Designing a minibinder against a phage protein from Eubacteriales

A tyrosine stands out on a loop of this Eubacteriales phage protein, between an aspartate and a second tyrosine, offering a binder both an aromatic ring and a hydroxyl group. Much of the remaining site is helical. All structures and binding outcomes here are computed estimates, with no experiment behind them.

Target sequence: MSILTKINRTNELKIALTSILKQVHSKAYYRKAPAKTDYPYLTYYLRHTKDGHQYDYFWEVHVWTRDIKLAEELADNIEGFDKCSYKDYYQTFDIDLESRNNVEDEDKEIQHIVLLFNLTYFDVKG

Starting binder, 65 residues in three helices: DPVEQFANAVKNFSKEELREAIKEKFPQLREAEKEAKKNGSKEIKKYIHRLAQSIIVLKQLIAKQ

Here is the predicted structure of the unmutated complex.
């Protein structure tokens, strides 16, 4: 049985993804920003899928700003992770962009862009 | 160097985020130690070492803030 069980892999993945996003903007959070966090900030979600010997995740990244130009700049920088690979001691995965969309919010001052990535995981056991 | 790589990755984490990372890593360390008693391979011993080192780094970063 691998010591990288489902919960251990998710934790290391969250640390890695938070670190990756903080290269773009320091306020990067899993699922939900702390209450009263000032714009801009980034949030993200993970959805796990499993197929044979590889693990795949959908990584959904949200850009929140009050300035459409800033939102587009942040999204452009995040899009730069498309076709990149990430490796650390615990994990290796490829990052592939699936989509990028502007999302209308009830508050028209809020600018919201969503980027969806596919993460293709490689097992660490040789 | 994996320790330096990890330190750089989390250097911009808030105190709360660093504490949360420690809280998540302790169960991982306990599971790895339990597995090592069953299967003390070189790979699991190295993994345990790296987990312990990452927790030390996190604590040091908290102490600096």

Initially, binder P2 and R50 touch that tyrosine, target Y89, while binder F13 lies against target I15, T18, S19 and K22. Each trial mutates the parent sequence, meaning the best binder so far.

What happens with A to E at position 9 and N to D at position 12?

Result: The modelled interface deteriorates. In the parent sequence, the backbone of A9 hydrogen-bonds to target S19, and loop residue N12 grazes target K22. The variant has no reliable placement, so we can only suspect that a larger, acidic side chain fits poorly at position 9.

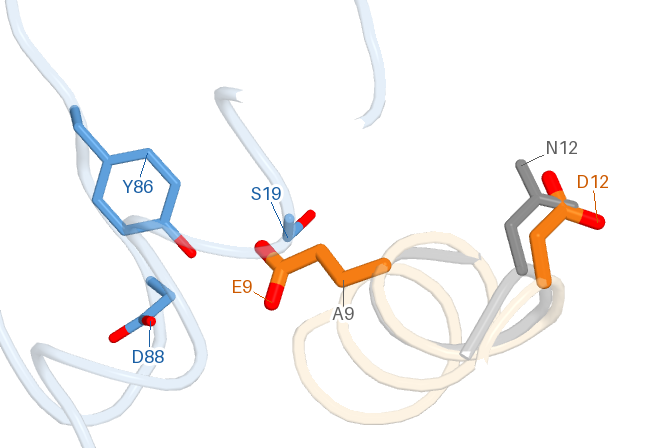
A to E at position 9 and N to D at position 12, overlaid on the parent's pose near target S19 and D88, with old side chains gray, new ones orange and target residues blue. Throughout, dashed lines are the polar contacts of just the one model drawn; the description keeps to bonds found in a majority of the models.

How about E to R at position 17 with V to I at position 57?

Result: The modelled interface deteriorates, and the pose becomes uncertain. Binder E17 forms a salt bridge with target K22, which arginine would probably repel. Binder V57 has no stable contact to lose.

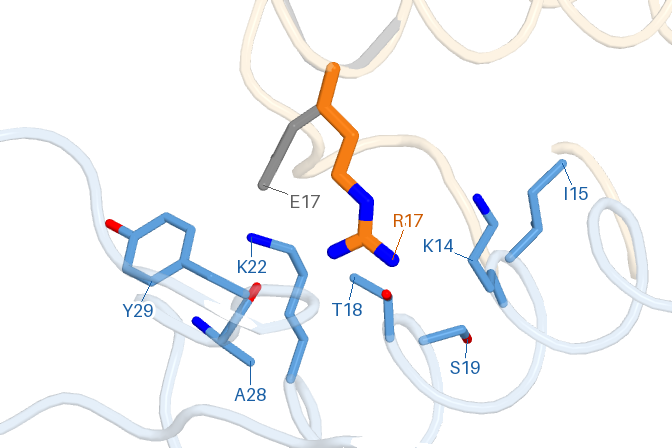
E to R at position 17, overlaid on the parent's pose near target T18, K22 and Y29.

What follows from A to I at position 21 and L to A at position 58?

Result: The modelled interface improves, and both mutations are kept. On the binder's second helix, A21 hardly reaches target I15, whereas isoleucine rests against it. Position 58 makes no lasting contact either way, so the hydrophobic pairing is the likelier cause.

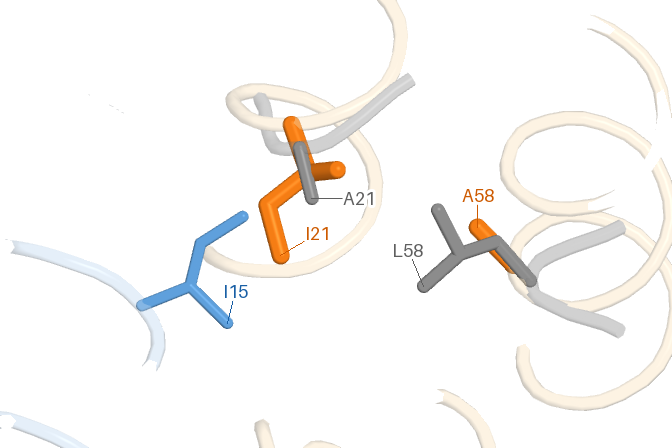
A to I at position 21 and L to A at position 58, with target I15.

What do I to T at position 21 and E to R at position 24 do?

Result: The modelled interface deteriorates sharply, leaving no dependable pose. The smaller, more polar threonine may cover target I15 poorly, though reversing the charge of binder E24, which brushes target N11, could also matter.

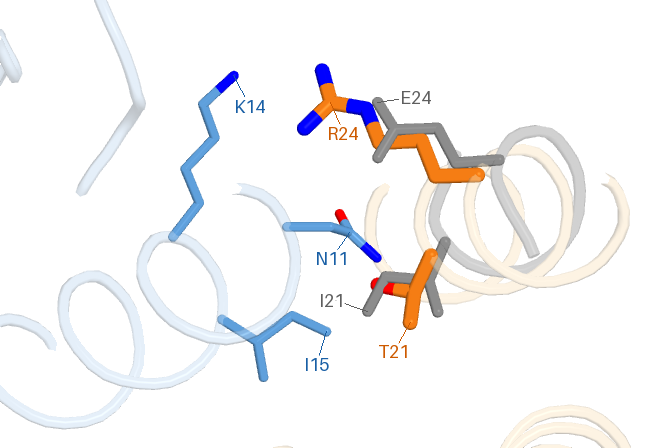
I to T at position 21 and E to R at position 24, with target N11, K14 and I15.

What of A to Q at position 9 with F to L at position 13?

Result: There is a large deterioration in the modelled interface, and the binder cannot be placed with confidence. Leucine may fail to replace the broad ring that binder F13 lays across target T18, S19 and K22, while glutamine may crowd the approach to S19.

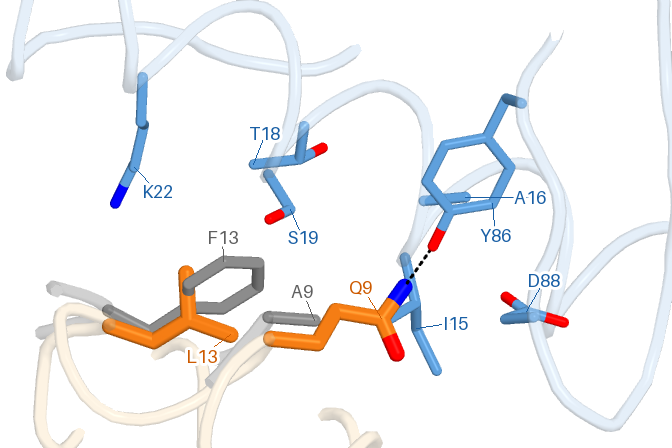
A to Q at position 9 and F to L at position 13, with target I15, T18, S19 and K22.

How does the binder fare with A to H at position 9 and E to D at position 24?

Result: The modelled interface deteriorates. No trustworthy pose emerges, but histidine again adds bulk where the binder's backbone meets target S19, and the shorter aspartate may lose the light touch on target N11.

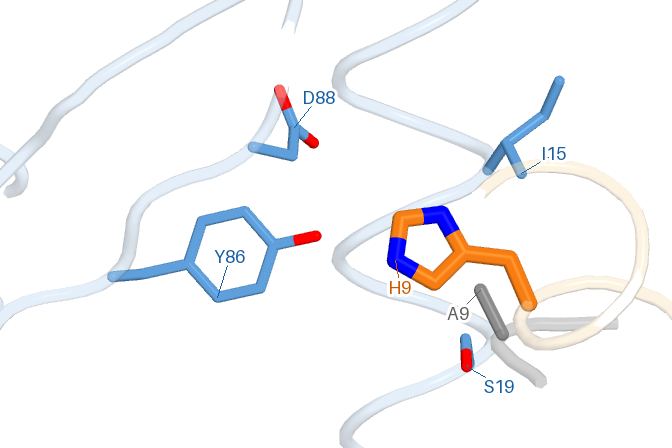
A to H at position 9, with target I15, S19, Y86 and D88.

And F to L at position 13 with R to K at position 50?

Result: The modelled interface deteriorates greatly, with the pose unresolved. Binder R50, on the third helix, hydrogen-bonds to target Y89 and leans on both loop tyrosines. Either mutation could be responsible, although both trials with leucine at position 13 suggest that the ring matters.

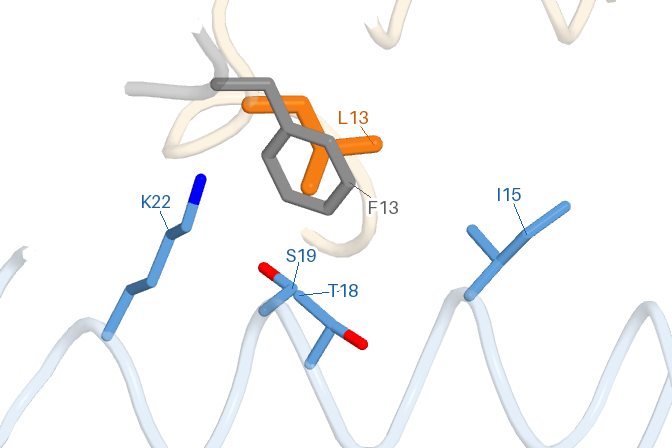
F to L at position 13, with target I15, T18, S19 and K22.

What comes of Q to M at position 28 and Y to E at position 47?

Result: The modelled interface improves, and the pair joins the parent sequence. Binder Q28 only skims target I7, N8 and N11, while the flexible, nonpolar methionine settles against them. Binder E47 hydrogen-bonds to target N8, which the tyrosine simply touched. Either gain may outweigh the lost contact between binder E31 and target L4.

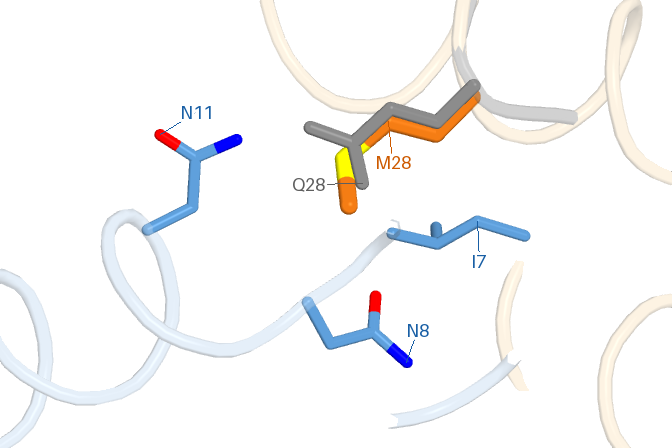
Q to M at position 28, with target I7, N8 and N11.

What would you expect from P to M at position 2 and Q to F at position 5?

Result: The modelled interface deteriorates. These first-helix positions still touch target Y89 and D88, respectively. Phenylalanine, however, cannot make glutamine's hydrogen bond to the backbone of target Y89, a plausible source of the decline.

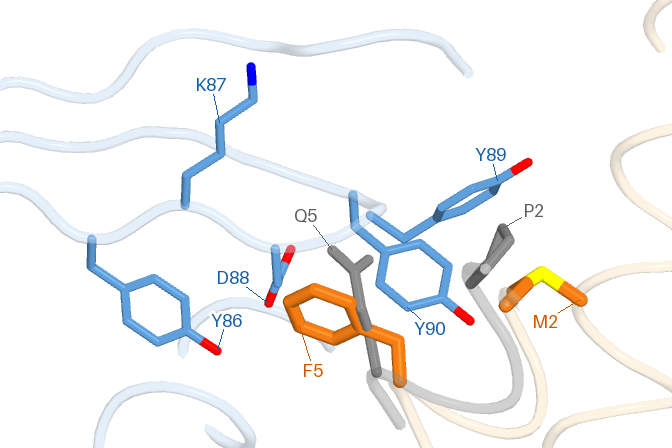
P to M at position 2 and Q to F at position 5, with target D88, Y89 and Y90.

What about Q to E at position 5 with I to T at position 21?

Result: Here the modelled interface deteriorates. Binder E5 keeps the hydrogen bond but puts a negative charge beside target D88, and binder T21 scarcely reaches target I15. A new salt bridge from binder E24 to target K14 apparently does not compensate.

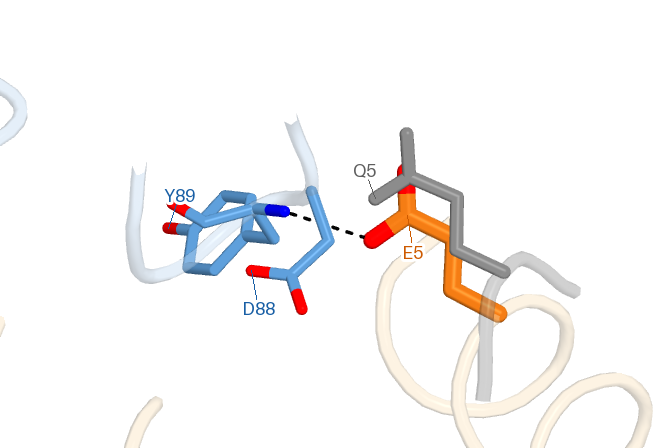
Q to E at position 5, with target D88 and Y89.

Where do V to Y at position 10 and E to M at position 17 lead?

Result: The modelled interface deteriorates severely, with no credible placement. Methionine cannot keep the salt bridge to target K22, and tyrosine may be too large where binder V10 just grazes target I15.

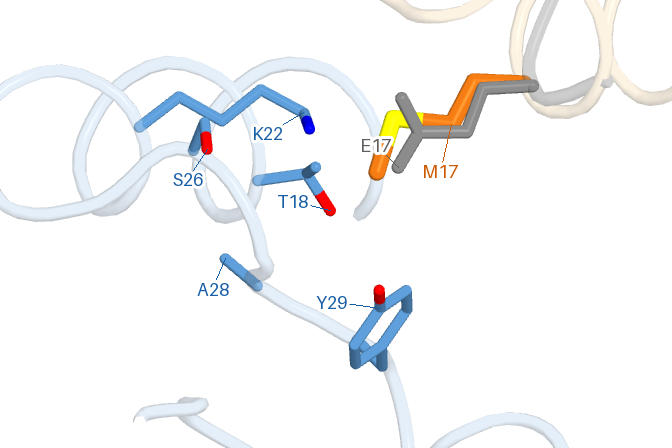
E to M at position 17, overlaid on the parent's pose near target K22, A28 and Y29.

What if we combine Q to E at position 5, E to Q at position 17 and S to R at position 54?

Result: A steep deterioration of the modelled interface follows, and the pose is uncertain. The mutations would put an acid near target D88, remove the charge paired with target K22, and enlarge binder S54, which has no regular contact. Their effects cannot be separated.

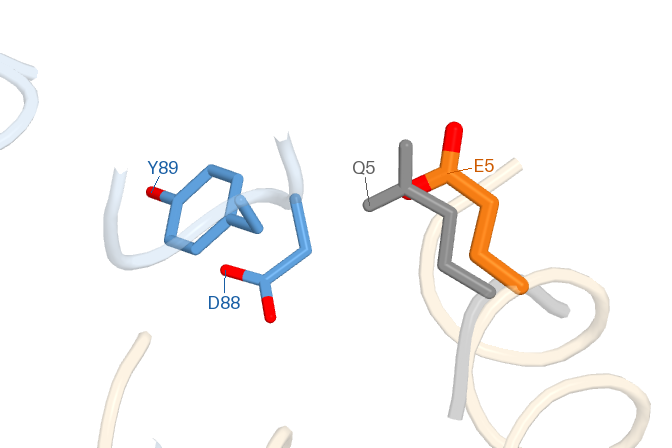
Q to E at position 5, overlaid on the parent's pose near target D88 and Y89.

How do E to Q at position 33 and R to I at position 50 fare?

Result: The modelled interface improves greatly, and both are carried forward. Binder I50 gives up arginine's hydrogen bond but stays against target Y89, which binder K46 now also touches. Position 33 has no steady contact before or after. A compact hydrophobic side chain may suit the tyrosine ring better, though the contacts alone hardly explain so large a gain.

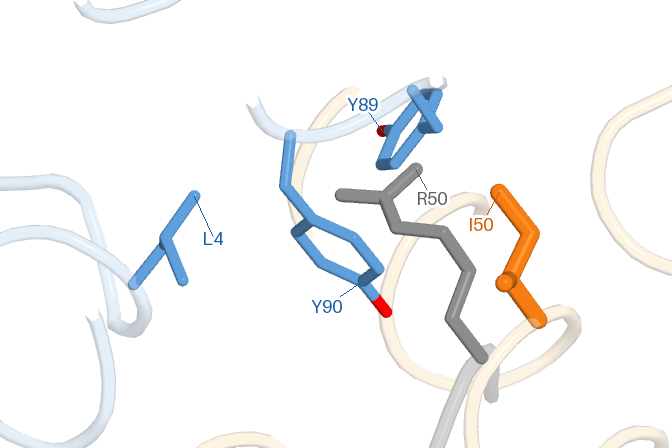
R to I at position 50, with target L4, Y89 and Y90.

What happens now with E to Q at position 17 and S to R at position 54?

Result: The modelled interface deteriorates markedly. Without a reliable pose, the lost salt bridge to target K22 and the bulky new charge on the binder's third helix both remain candidate causes.

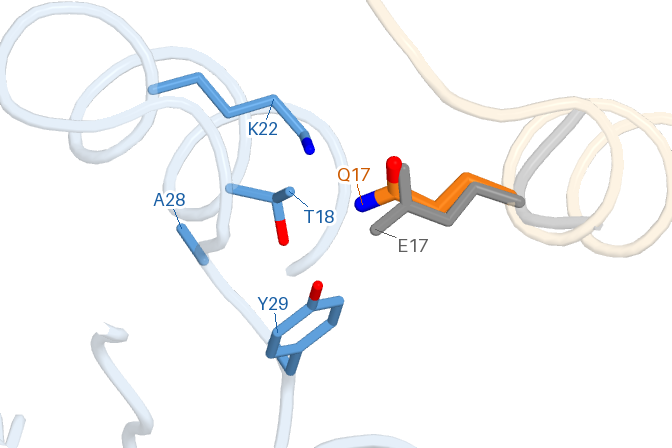
E to Q at position 17, overlaid on the parent's pose near target K22, A28 and Y29.

And S to D at position 14, E to Q at position 17 and I to A at position 44?

Result: The modelled interface improves, and all three enter the parent sequence. Binder Q17 trades the salt bridge for hydrogen bonds to target K22 and the backbone of target A28; its amide can both donate and accept. Binder D14 comes lightly against target K22 and Y29, while position 44 loses a faint contact with target I3. Glutamine is thus tolerated here, shifting suspicion for the preceding trial toward binder R54.

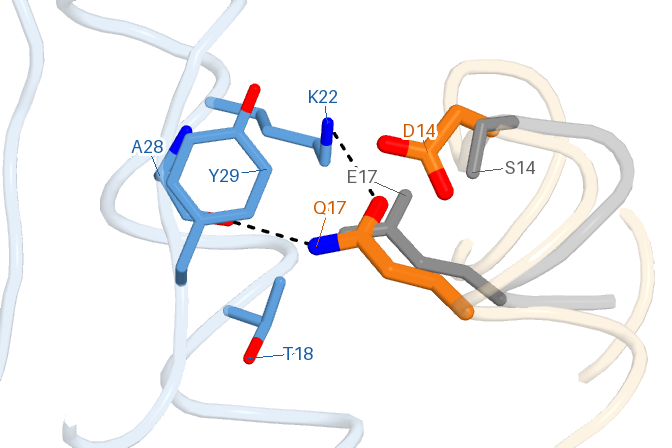
S to D at position 14 and E to Q at position 17, with target K22, A28 and Y29.

What is the effect of Q to E at position 5 with K to D at position 25?

Result: The modelled interface deteriorates sharply, and the binder shifts. The salt bridge from binder K25 to target E12 disappears, leaving aspartate just brushing target N11, while binder E5 again sits near target D88. Repulsion at both acidic sites is a reasonable explanation.

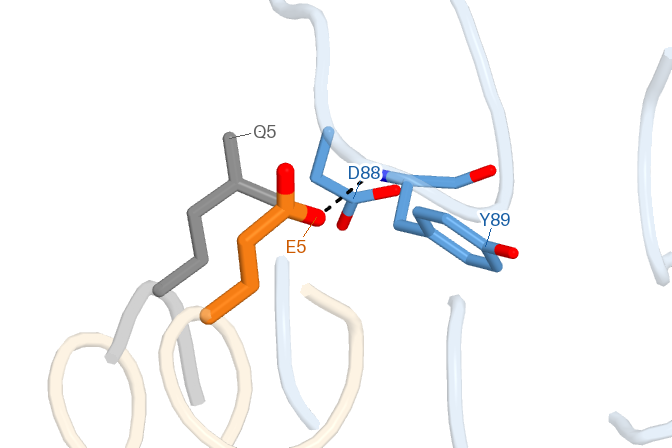
Q to E at position 5, with target D88 and Y89.

What do I to T at position 21 and S to R at position 54 bring?

Result: The modelled interface deteriorates heavily, and no pose is convincing. Threonine probably weakens the contact with target I15, and arginine may disturb the fit where serine had no steady contact. Both mutations accompany a decline whenever tried, though neither is tested alone.

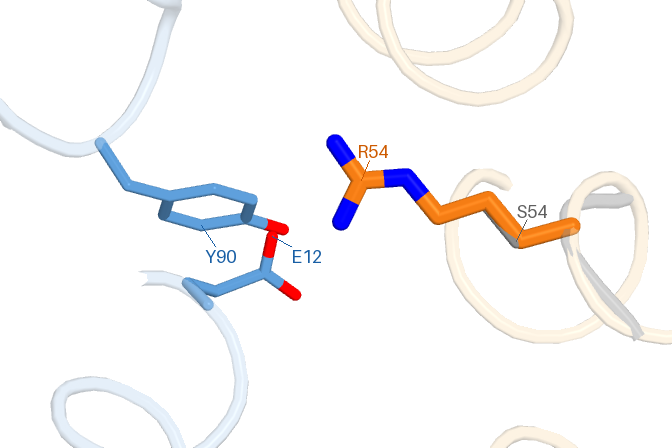
S to R at position 54, overlaid on the parent's pose near target E12 and Y90.

The best design overall comes from the trial mutating positions 14, 17 and 44, and its confidently modelled interface is greatly improved over the start.

Final sequence: DPVEQFANAVKNFDKEQLREIIKEKFPMLREAQKEAKKNGSKEAKKEIHILAQSIIVAKQLIAKQ

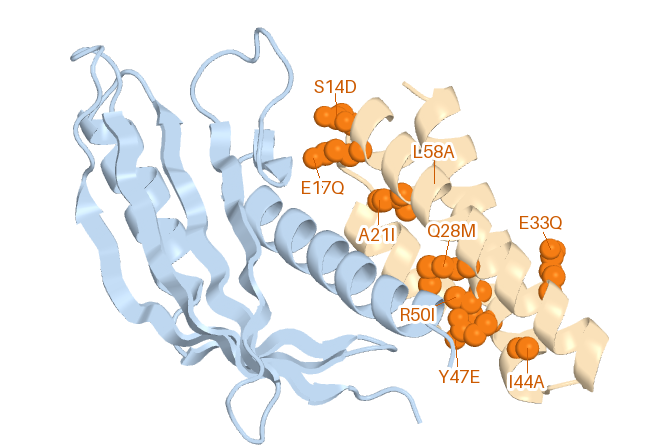
The final complex, with the target pale blue, the binder pale orange and side chains that differ from the start as orange spheres.

What does this target want from a binder? Along its helical surface, the predictions favor hydrophobic cover: binder F13 over target I15, T18, S19 and K22, binder I21 against target I15, and binder M28 beside target L4 and N8. Polar partners surround these, with binder K25 pairing with target E12, binder Q17 bonding to target K22 and A28, and a small A9 offering its backbone to target S19. At the tyrosine loop, they favor nonpolar I50 against target Y89, neutral Q5 bonding to that tyrosine's backbone, and binder K46 and E47 hydrogen-bonding to target Y89 and Y90, respectively.

Because the mutations come in groups, individual preferences remain inferences. The predictions argue against bulk at binder position 9, leucine at 13, arginine or methionine at 17, threonine at 21, arginine at 54, and acids facing target D88 or E12.